Interviewer: The target is a trafficking protein particle complex subunit from Apocrita: MTIHNLYIFSKTGTLLYYAEWNRLNKSGITKEEEAKLMYGMLFSIKSFVSKISPLDPKEGFLYYKTSKYTLHYFETPSGLKFVLNTDNASQNARELLQQLYREVYLEYVVKNPLCQLNEPIQSELFKMKVDELFKKSPLFLSRSL

The starting antibody Fv, numbered sequentially along each chain, is: VH: QVQLQESGPGLVKPSETLSLTCTVSGFISSYDFWHWVRQAPGKGLEWLGVISYSGITLYNTPFTSRLTISVDTSKNQFSLKLSSVTAADTAVYYCARSSPDEDPHWGQGTLVTVSS VL: EIVLTQSPDFQSVTPKEKVTITCRASQSVNKNLHWYQQKPDQSPKLLIKHASTLASGIPSRFSGSGSGTDFTLTINSLEAEDAATYYCQQGGSTLLTFGQGTKLEIK

Here is the predicted structure of the unmutated complex.
């Protein structure tokens, strides 16, 4: 399995959306607790990178790798945060996150008058469109050729 | 019925670029994936990479610096370019289509020989 | 990279007998292990998907089993037409890999 899970956070750290396609391990904590830990880690990494970067601090954090997985990060100018965990062989995950923002989030959350911004996304249409986008990606391959 | 046909030069000189085209007849879906796989004479199968309908690629690690896969959906074609070839790149090259709802379709393969 | 090691590399078998071929992965691929048949001068043909599911049009004498790292392809009553090279392929990682192949011949 190649794509593991996706988090979407508001500017202030509210978990707006979570999806899971493959779980490497099972935690003994709630999803809300996991999201808080994930956001806290991202905040710390962003602060560290922005304070010691030899370049313009707005060029920020992109990803980190462990021996088992890679965390990919994409943040919009408005502070919306996308986190995607994948296996270490994945390529072009940032492009997939940018497509998710432009083709799914903007179209089915921002342009949807029934959706409240900065609140958890409960739209089944949004969920379906996220799944469609990811299943069309070669990062989602988990099949015979 | 989906059919795939590889085409391109059968002989390529060392250090040059190997270039192949796969032409697809039949229906093409936005859920399709287009693979290149090769097989050196007497050897096993080696996956080279894949391209999605929207043009997103993945390349096998040894080929990331030399391989380009592209797609032209208006012509129902996808292409492989492998730069700086050596005799080790001599192989039968297959294109293949996969999708979520069907077993994969393979082309017949084309032999490319790298020789002076 | 996930390395797939097949065993044996080569086997000569009497018709009507049972044949087993194994595939061992260097890391767990769960059920994402597939089997292909390739006859001389032909493209590979999918036999088994997801460890144990027969592909469309494949005779029931073919079967697959396993999960994690150890997998087996079985041919219950070998036919002459089954002389071919067999490959396992994993899809548990973003980068796909094949085993080195097992060549079957008919005695």
């Amino acid at each position: 399995m190649t794509i593991h899970n996706l988090y979407i956070f508001s500017k202030t750290g509210t978990l707006l959306y979570y999806a899971e396609w493959n779980r490497l391990n099972k935690s003994g904590i709630t999803k809300e607790e996991e999201a808080k830990l994930m956001y806290g880690m991202l905040f710390s990494i962003k602060s560290f990178v922005s304070k010691i970067s030899p370049l313009d601090p707005k060029e920020g954090f992109l990803y980190y790798k462990t021996s088992k997985y890679t965390l990919h990060y994409f943040e919009t100018p408005s502070g919306l945060k996308f986190v995607l965990n994948t296996d270490n062989a994945s390529q072009n995950a940032r492009e997939l996150l940018q497509q998710l923002y432009r083709e799914v989030y903007l179209e089915y959350v921002v342009k949807n008058p029934l959706c409240q911004l900065n609140e958890p996304i409960q739209s089944e249409l949004f969920k379906m469109k996220v799944d469609e986008l990811f299943k069309k990606s070669p990062l989602f391959l988990s099949r015979s050729l | 019925q989906v059919q795939l046909q590889e085409s391109g030069p059968g002989l390529v000189k060392p250090s040059e670029t190997l270039s192949l085209t796969c032409t697809v007849s039949g229906f093409i879906s936005s859920y399709d994936f287009w693979h290149w796989v090769r097989q050196a004479p007497g050897k096993g199968l080696e996956w080279l990479g894949v391209i999605s309908y929207s043009g997103i690629t993945l390349y096998n690690t040894p080929f990331t610096s030399r391989l380009t896969i592209s797609v032209d959906t208006s012509k129902n074609q996808f292409s492989l370019k492998l730069s700086s070839v050596t005799a080790a790149d001599t192989a039968v090259y297959y294109c293949a289509r996969s999708s979520p709802d069907e077993d994969p379709h393979w082309g017949q393969g084309t032999l490319v020989t790298v020789s002076s | 990279e996930i390395v797939l090691t097949q065993s044996p590399d080569f086997q000569s078998v009497t018709p009507k007998e049972k044949v087993t071929i194994t595939c061992r992965a260097s890391q767990s691929v769960n059920k994402n292990l597939h089997w292909y048949q390739q006859k001389p001068d032909q493209s590979p043909k999918l036999l088994i998907k997801h460890a144990s599911t027969l592909a469309s049009g494949i005779p029931s004498r073919f079967s697959g089993s396993g999960s994690g790292t150890d997998f087996t392809l079985t041919i219950n009553s070998l036919e002459a037409e089954d002389a071919a090279t067999y490959y396992c392929q994993q899809g548990g990682s973003t980068l796909l890999t094949f085993g080195q192949g097992t060549k079957l011949e008919i005695k």

Designer: All structures and outcomes here are computed predictions rather than measurements, and real binding may differ.

Interviewer: What happens with VH I56L and VH S99T?

Designer: The mutant is superior by the score and becomes the reference for comparison. In CDR-H2, isoleucine rests against target P138; leucine keeps that contact and also reaches E95, L96 and Q99 on a target helix. In CDR-H3, serine only grazes target R143, and threonine has no lasting contact. The wider packing may explain the gain, but neither swap is tested alone.

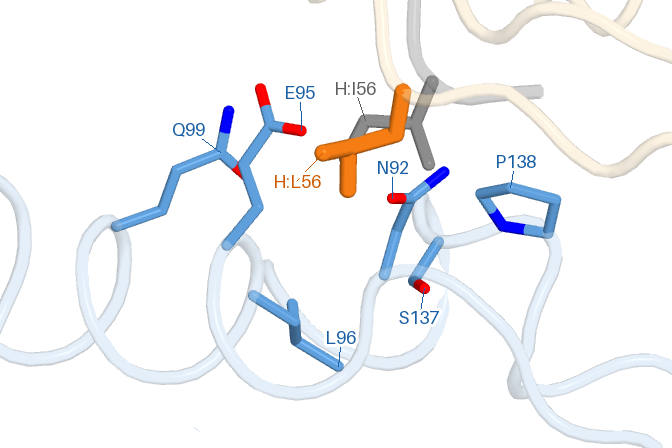
VH I56L is shown near target E95, L96, Q99 and P138, with the old side chain gray, the new one orange and target residues blue. Each close-up shows one of several predicted models, with close polar atoms joined by dashes; the text goes by what most predictions agree on, which may be fewer bonds.

Interviewer: And VH L58Y, in the same CDR-H2 loop?

Designer: That is a predicted loss, so leucine stays. Tyrosine keeps leucine's contacts with target Q91, P138 and L139, adds N92, and hydrogen-bonds to the Q91 backbone. However, VH T57 loses its bond to target N92, and VL T94 leaves target S90. The larger ring may gain its contacts at its neighbors' expense.

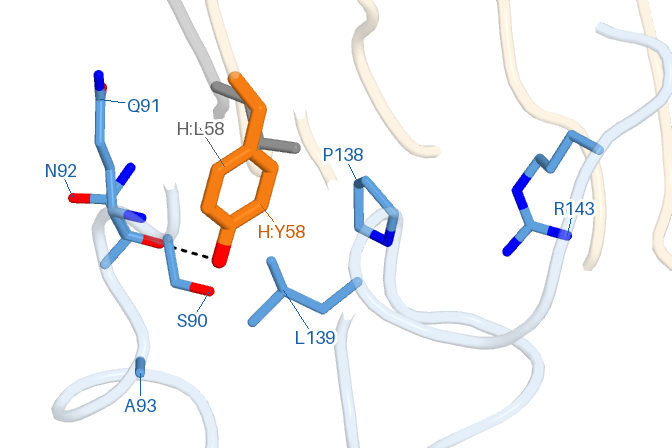
VH L58Y is shown with target Q91, N92, P138 and L139.

Interviewer: How about VH S30D with VH F33Y, both in CDR-H1?

Designer: This mutant is far inferior by the score and is dropped. In the reference, the serine hydrogen-bonds to target K136, and the phenylalanine lies against target K136, S137, P138 and L141. The mutant cannot be placed reliably on the target, so contacts cannot tell us which swap is responsible.

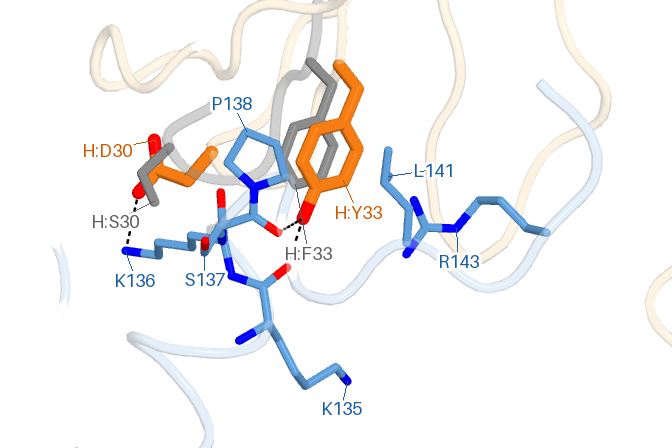
VH F33Y and VH S30D appear beside target K136, P138, L141 and R143.

Interviewer: What do VH S30V and VL G92R do?

Designer: Together they are predicted to destabilize the complex, and neither is kept. Valine still touches target K136 but lacks the hydroxyl for serine's hydrogen bond. In CDR-L3, arginine merely brushes target M1 and T2, as glycine does, plus N22. The missing bond is a plausible cause, though the arginine could contribute.

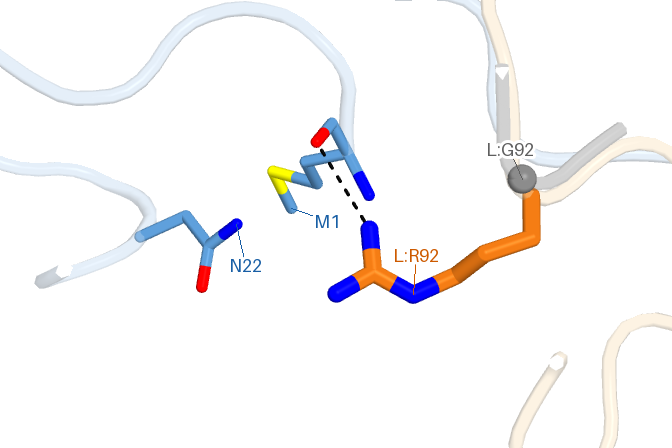
VL G92R is drawn with target M1 and N22.

Interviewer: And VH F33L paired with VL G91D?

Designer: They come out about level, so the reference stands. Leucine keeps target P138 and gains R143, but gives up the ring's other contacts. The CDR-L3 aspartate turns glancing contacts into packing against target L141 and R143, and bonds to the R143 backbone. Elsewhere, VH Y31 gains a bond to target R143, while VL H34 loses one to target S144. Gains and losses seem to cancel.

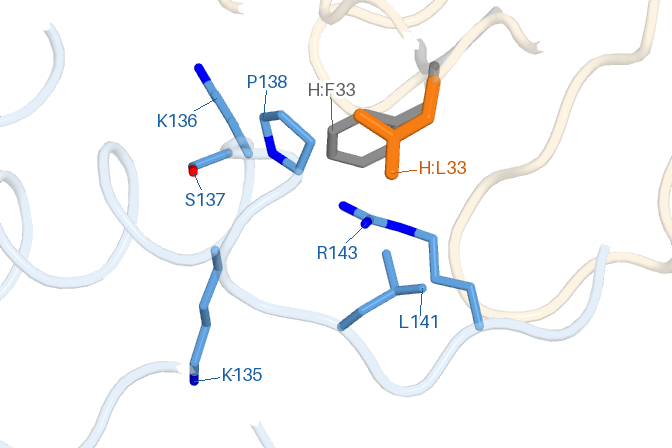
VH F33L is shown among target K136, P138, L141 and R143.

Interviewer: What about VH F33N alone?

Designer: It brings a predicted gain and becomes the reference. Where phenylalanine only packs, asparagine hydrogen-bonds to the target's K136 backbone and to R143, while still touching P138. VH Y31 also gains a bond to target R143, and VH H35 one to the target L145 backbone, although VH L56 loses some helix contact. I infer that a small amide suits this site because it satisfies polar groups that a hydrocarbon side chain cannot.

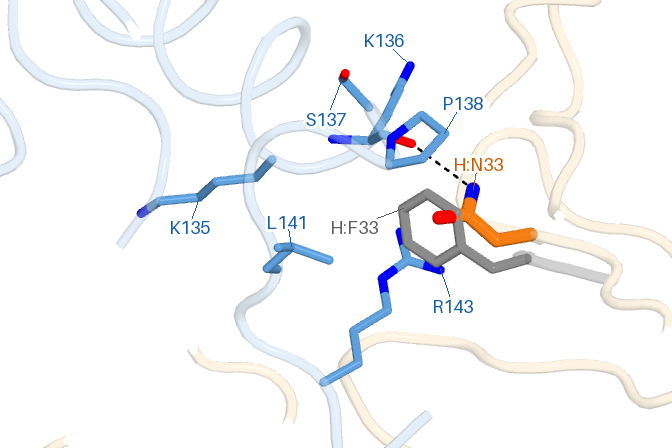
VH F33N is shown with target K136, S137, P138 and R143.

Interviewer: How do VH S54W and VH G55V fare?

Designer: They give a large predicted loss and are discarded. In the reference's CDR-H2, the serine hydrogen-bonds to target Q99, and the glycine skims target E95. No dependable arrangement emerges for the mutant. Tryptophan may crowd the helix, or valine may restrict a turn that needs glycine, but both ideas are conjecture.

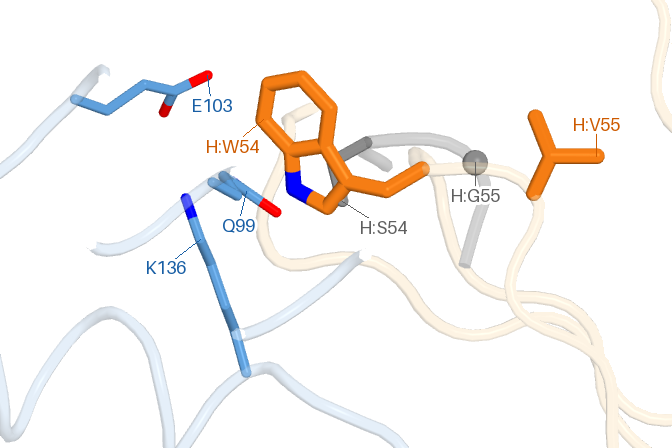
VH S54W and VH G55V appear near target Q99, E103 and K136.

Interviewer: What follows from VH Y31G with VL S93H?

Designer: The pair is inferior by the score, leaving the reference unchanged. Glycine preserves the main-chain bond to target R143 but loses tyrosine's packing against target K136. The CDR-L3 histidine, like the serine, makes only faint contact near target T2 and D87. Hydrogen bonds to target L145 also change partners, so the missing ring is just one candidate cause.

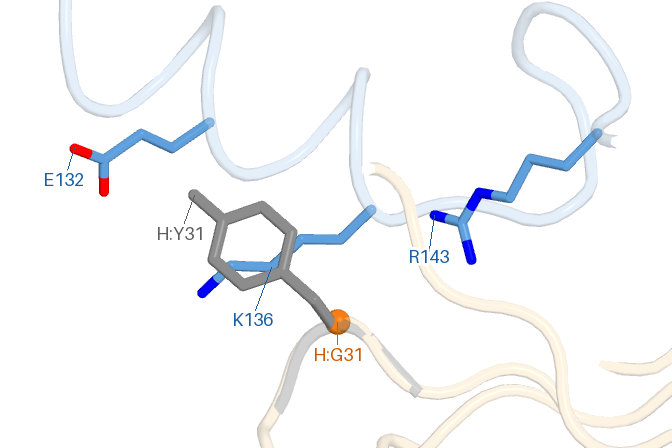
VH Y31G is drawn beside target E132, K136 and R143.

Interviewer: And VH P104E with VL H34L?

Designer: These are predicted to destabilize the complex greatly, so both are left behind. The CDR-H3 proline sits against target L145, which glutamate hardly reaches. In CDR-L1, leucine still touches target S144 but cannot make histidine's bond to its backbone. VH Y31 and VH N33 also lose their bonds to target R143. Putting charge beside a leucine while removing a polar partner probably suits the target's tail poorly.

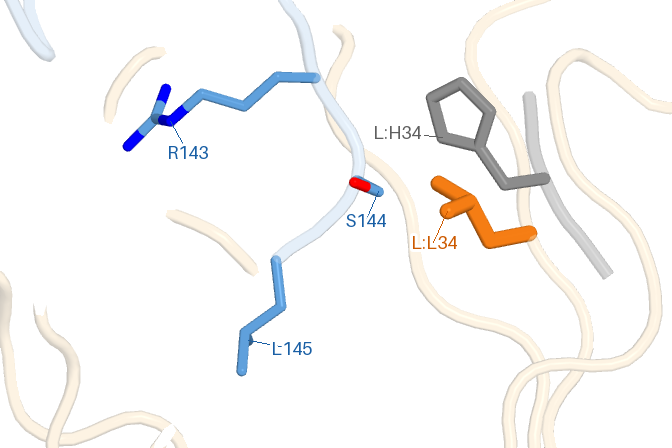
VL H34L is shown with target R143, S144 and L145.

Interviewer: What about combining VH N33Y and VH L58Y?

Designer: The predicted loss is large, and the reference holds. The swaps replace the amide that bonds to target K136 and R143, and the leucine lying against target Q91, P138 and L139. The mutant's placement is too uncertain to describe new contacts. Both mutants with tyrosine at VH 33 share this problem, which suggests a poor fit there, though each carries another swap.

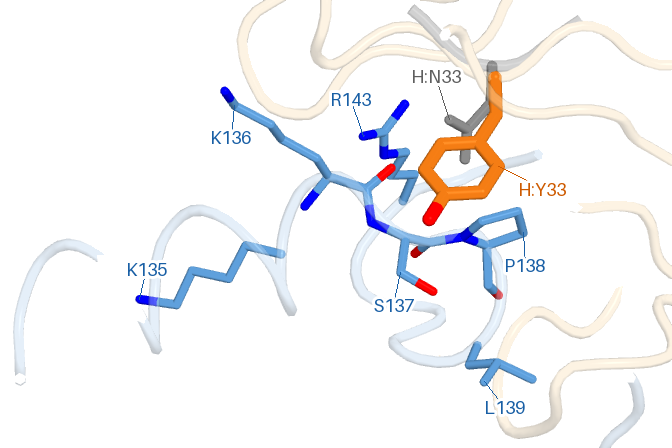
VH N33Y is laid onto the earlier design's pose, near target K136, P138 and R143.

Interviewer: How does VH S30D do alongside VH L58V?

Designer: This pair is predicted to stabilize the complex and becomes the reference. Aspartate replaces serine's hydrogen bond to target K136 with a salt bridge. Valine keeps target Q91 but no longer reaches P138 or L139. The charge pairing is an appealing explanation, though the swaps are not separated. Aspartate is evidently tolerated here, which casts more suspicion on its earlier partner, VH F33Y.

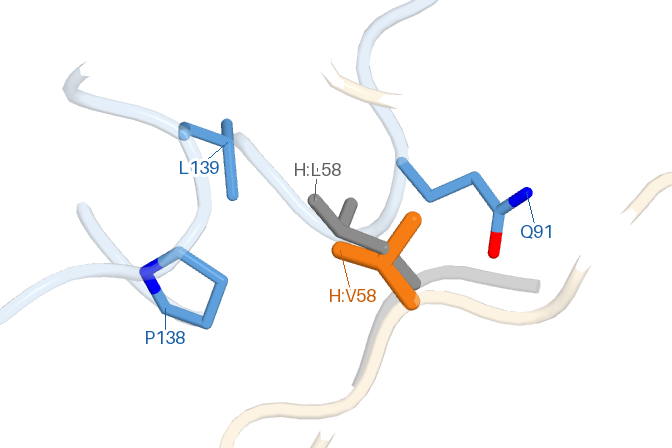
VH L58V is shown beside target Q91, P138 and L139.

Interviewer: What does VH L56K do?

Designer: By the score it is far inferior, so leucine remains. Leucine nestles against target N92, E95 and P138, whereas the lysine mutant has no trustworthy docked position. Nearby target E95 might seem to invite a positive charge, but the site appears to prefer branched, nonpolar packing.

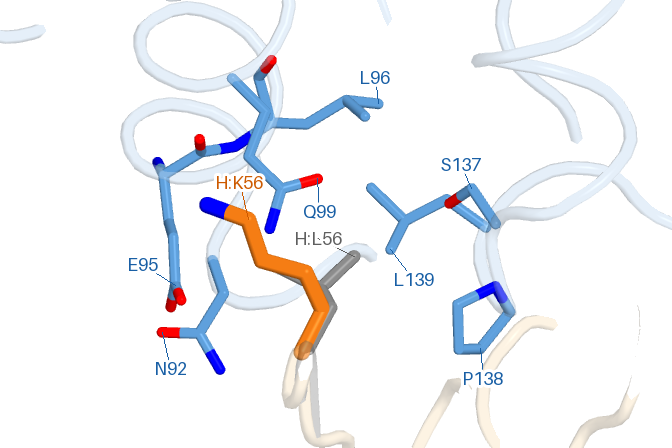
VH L56K is overlaid on the earlier design's pose, with target N92, E95, L96 and P138.

Interviewer: And VH Y31D?

Designer: It is a predicted loss and is not kept. The main-chain bond to target R143 survives, but packing against target K136 disappears, with no salt bridge in its place. VH N33 also loses its hold on target R143. Together with the glycine mutant, this suggests that the ring supports both the lysine contact and the surrounding loop.

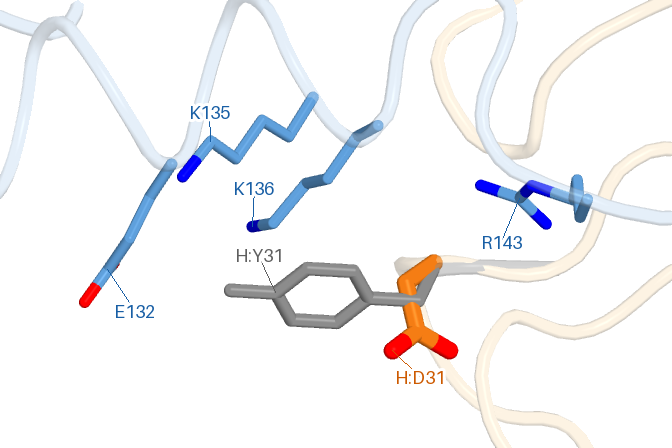
VH Y31D appears with target E132, K135, K136 and R143.

Interviewer: What comes of VH V58Q with VL T94W?

Designer: The mutant is inferior by the score and is set aside. Glutamine keeps valine's contact with target Q91, bonds to its backbone and reaches L139. In CDR-L3, tryptophan retains threonine's contacts with target A89 and S90 and adds T2 and Q91. VL Q89 does lose contact with target L145, but the contacts do not clearly explain the result.

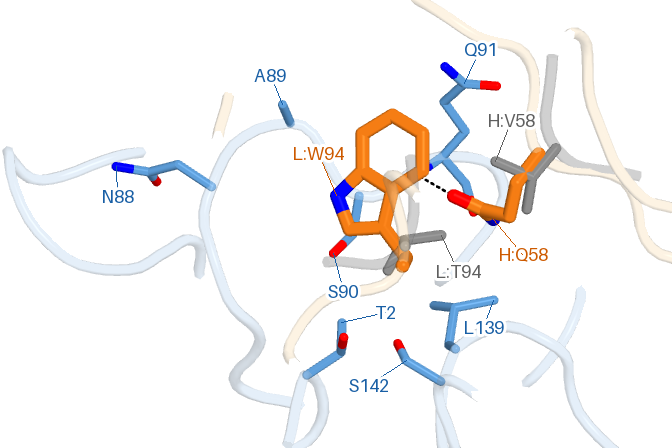
VL T94W and VH V58Q are drawn with target T2, A89, S90, Q91 and L139.

Interviewer: And VL L95M?

Designer: The score is essentially unchanged, and the reference keeps leucine. Either side chain rests against target A89, so this CDR-L3 position seems to accept similarly sized nonpolar residues.

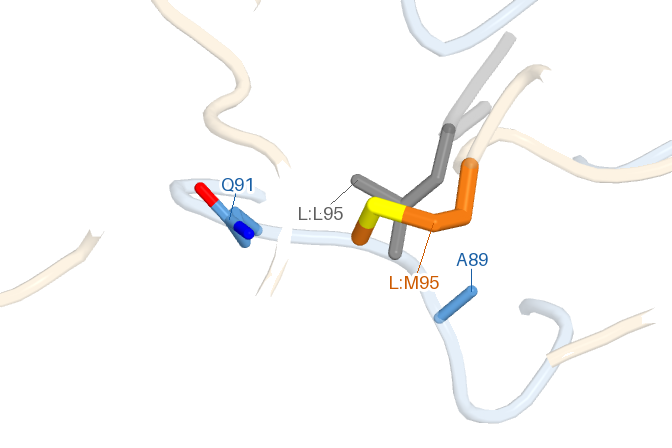
VL L95M is shown near target A89 and Q91.

Interviewer: Which design comes out best overall?

Designer: The one carrying VH S30D, F33N, I56L, L58V and S99T, with VL unchanged. It is far superior to the start by the score, and its interface is predicted with confidence: VH: QVQLQESGPGLVKPSETLSLTCTVSGFISDYDNWHWVRQAPGKGLEWLGVISYSGLTVYNTPFTSRLTISVDTSKNQFSLKLSSVTAADTAVYYCARSTPDEDPHWGQGTLVTVSS VL: EIVLTQSPDFQSVTPKEKVTITCRASQSVNKNLHWYQQKPDQSPKLLIKHASTLASGIPSRFSGSGSGTDFTLTINSLEAEDAATYYCQQGGSTLLTFGQGTKLEIK

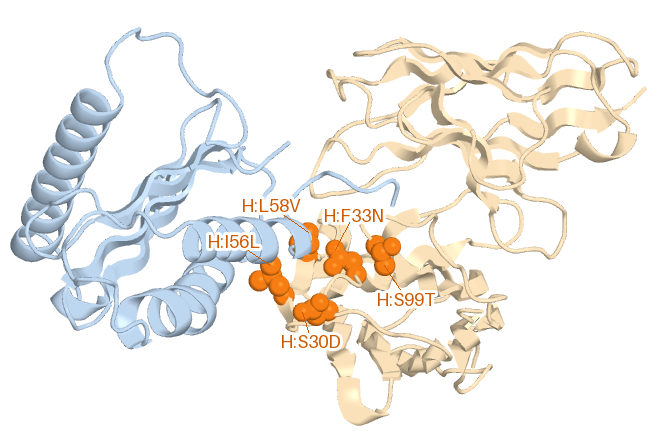
The whole final complex is shown with the target pale blue, the binder pale orange and side chains that differ from the start as orange spheres.

Interviewer: So what does this target want from a binder?

Designer: Around target K136 and R143, the predictions favor a small hydrogen-bonding amide at VH 33, an aromatic ring at VH 31 and probably an acid at VH 30. They favor nonpolar leucine at VH 56, between the target's helix and P138, and a compact residue at VH 58 beside target Q91. The target's tail, S144 and L145, appears to want backbone hydrogen bonds from VL H34, VL Q89, VH H35 and VH S98, with nonpolar packing from VH P104, VH W106 and VL L96.

They disfavor lysine at VH 56, tyrosine at VH 58 and aspartate at VH 31. Paired swaps also caution against tyrosine at VH 33, bulk at VH 54 and 55, and reversing the polarity of residues around the tail. Extra contacts alone do not ensure a predicted gain, particularly when existing ones are disturbed.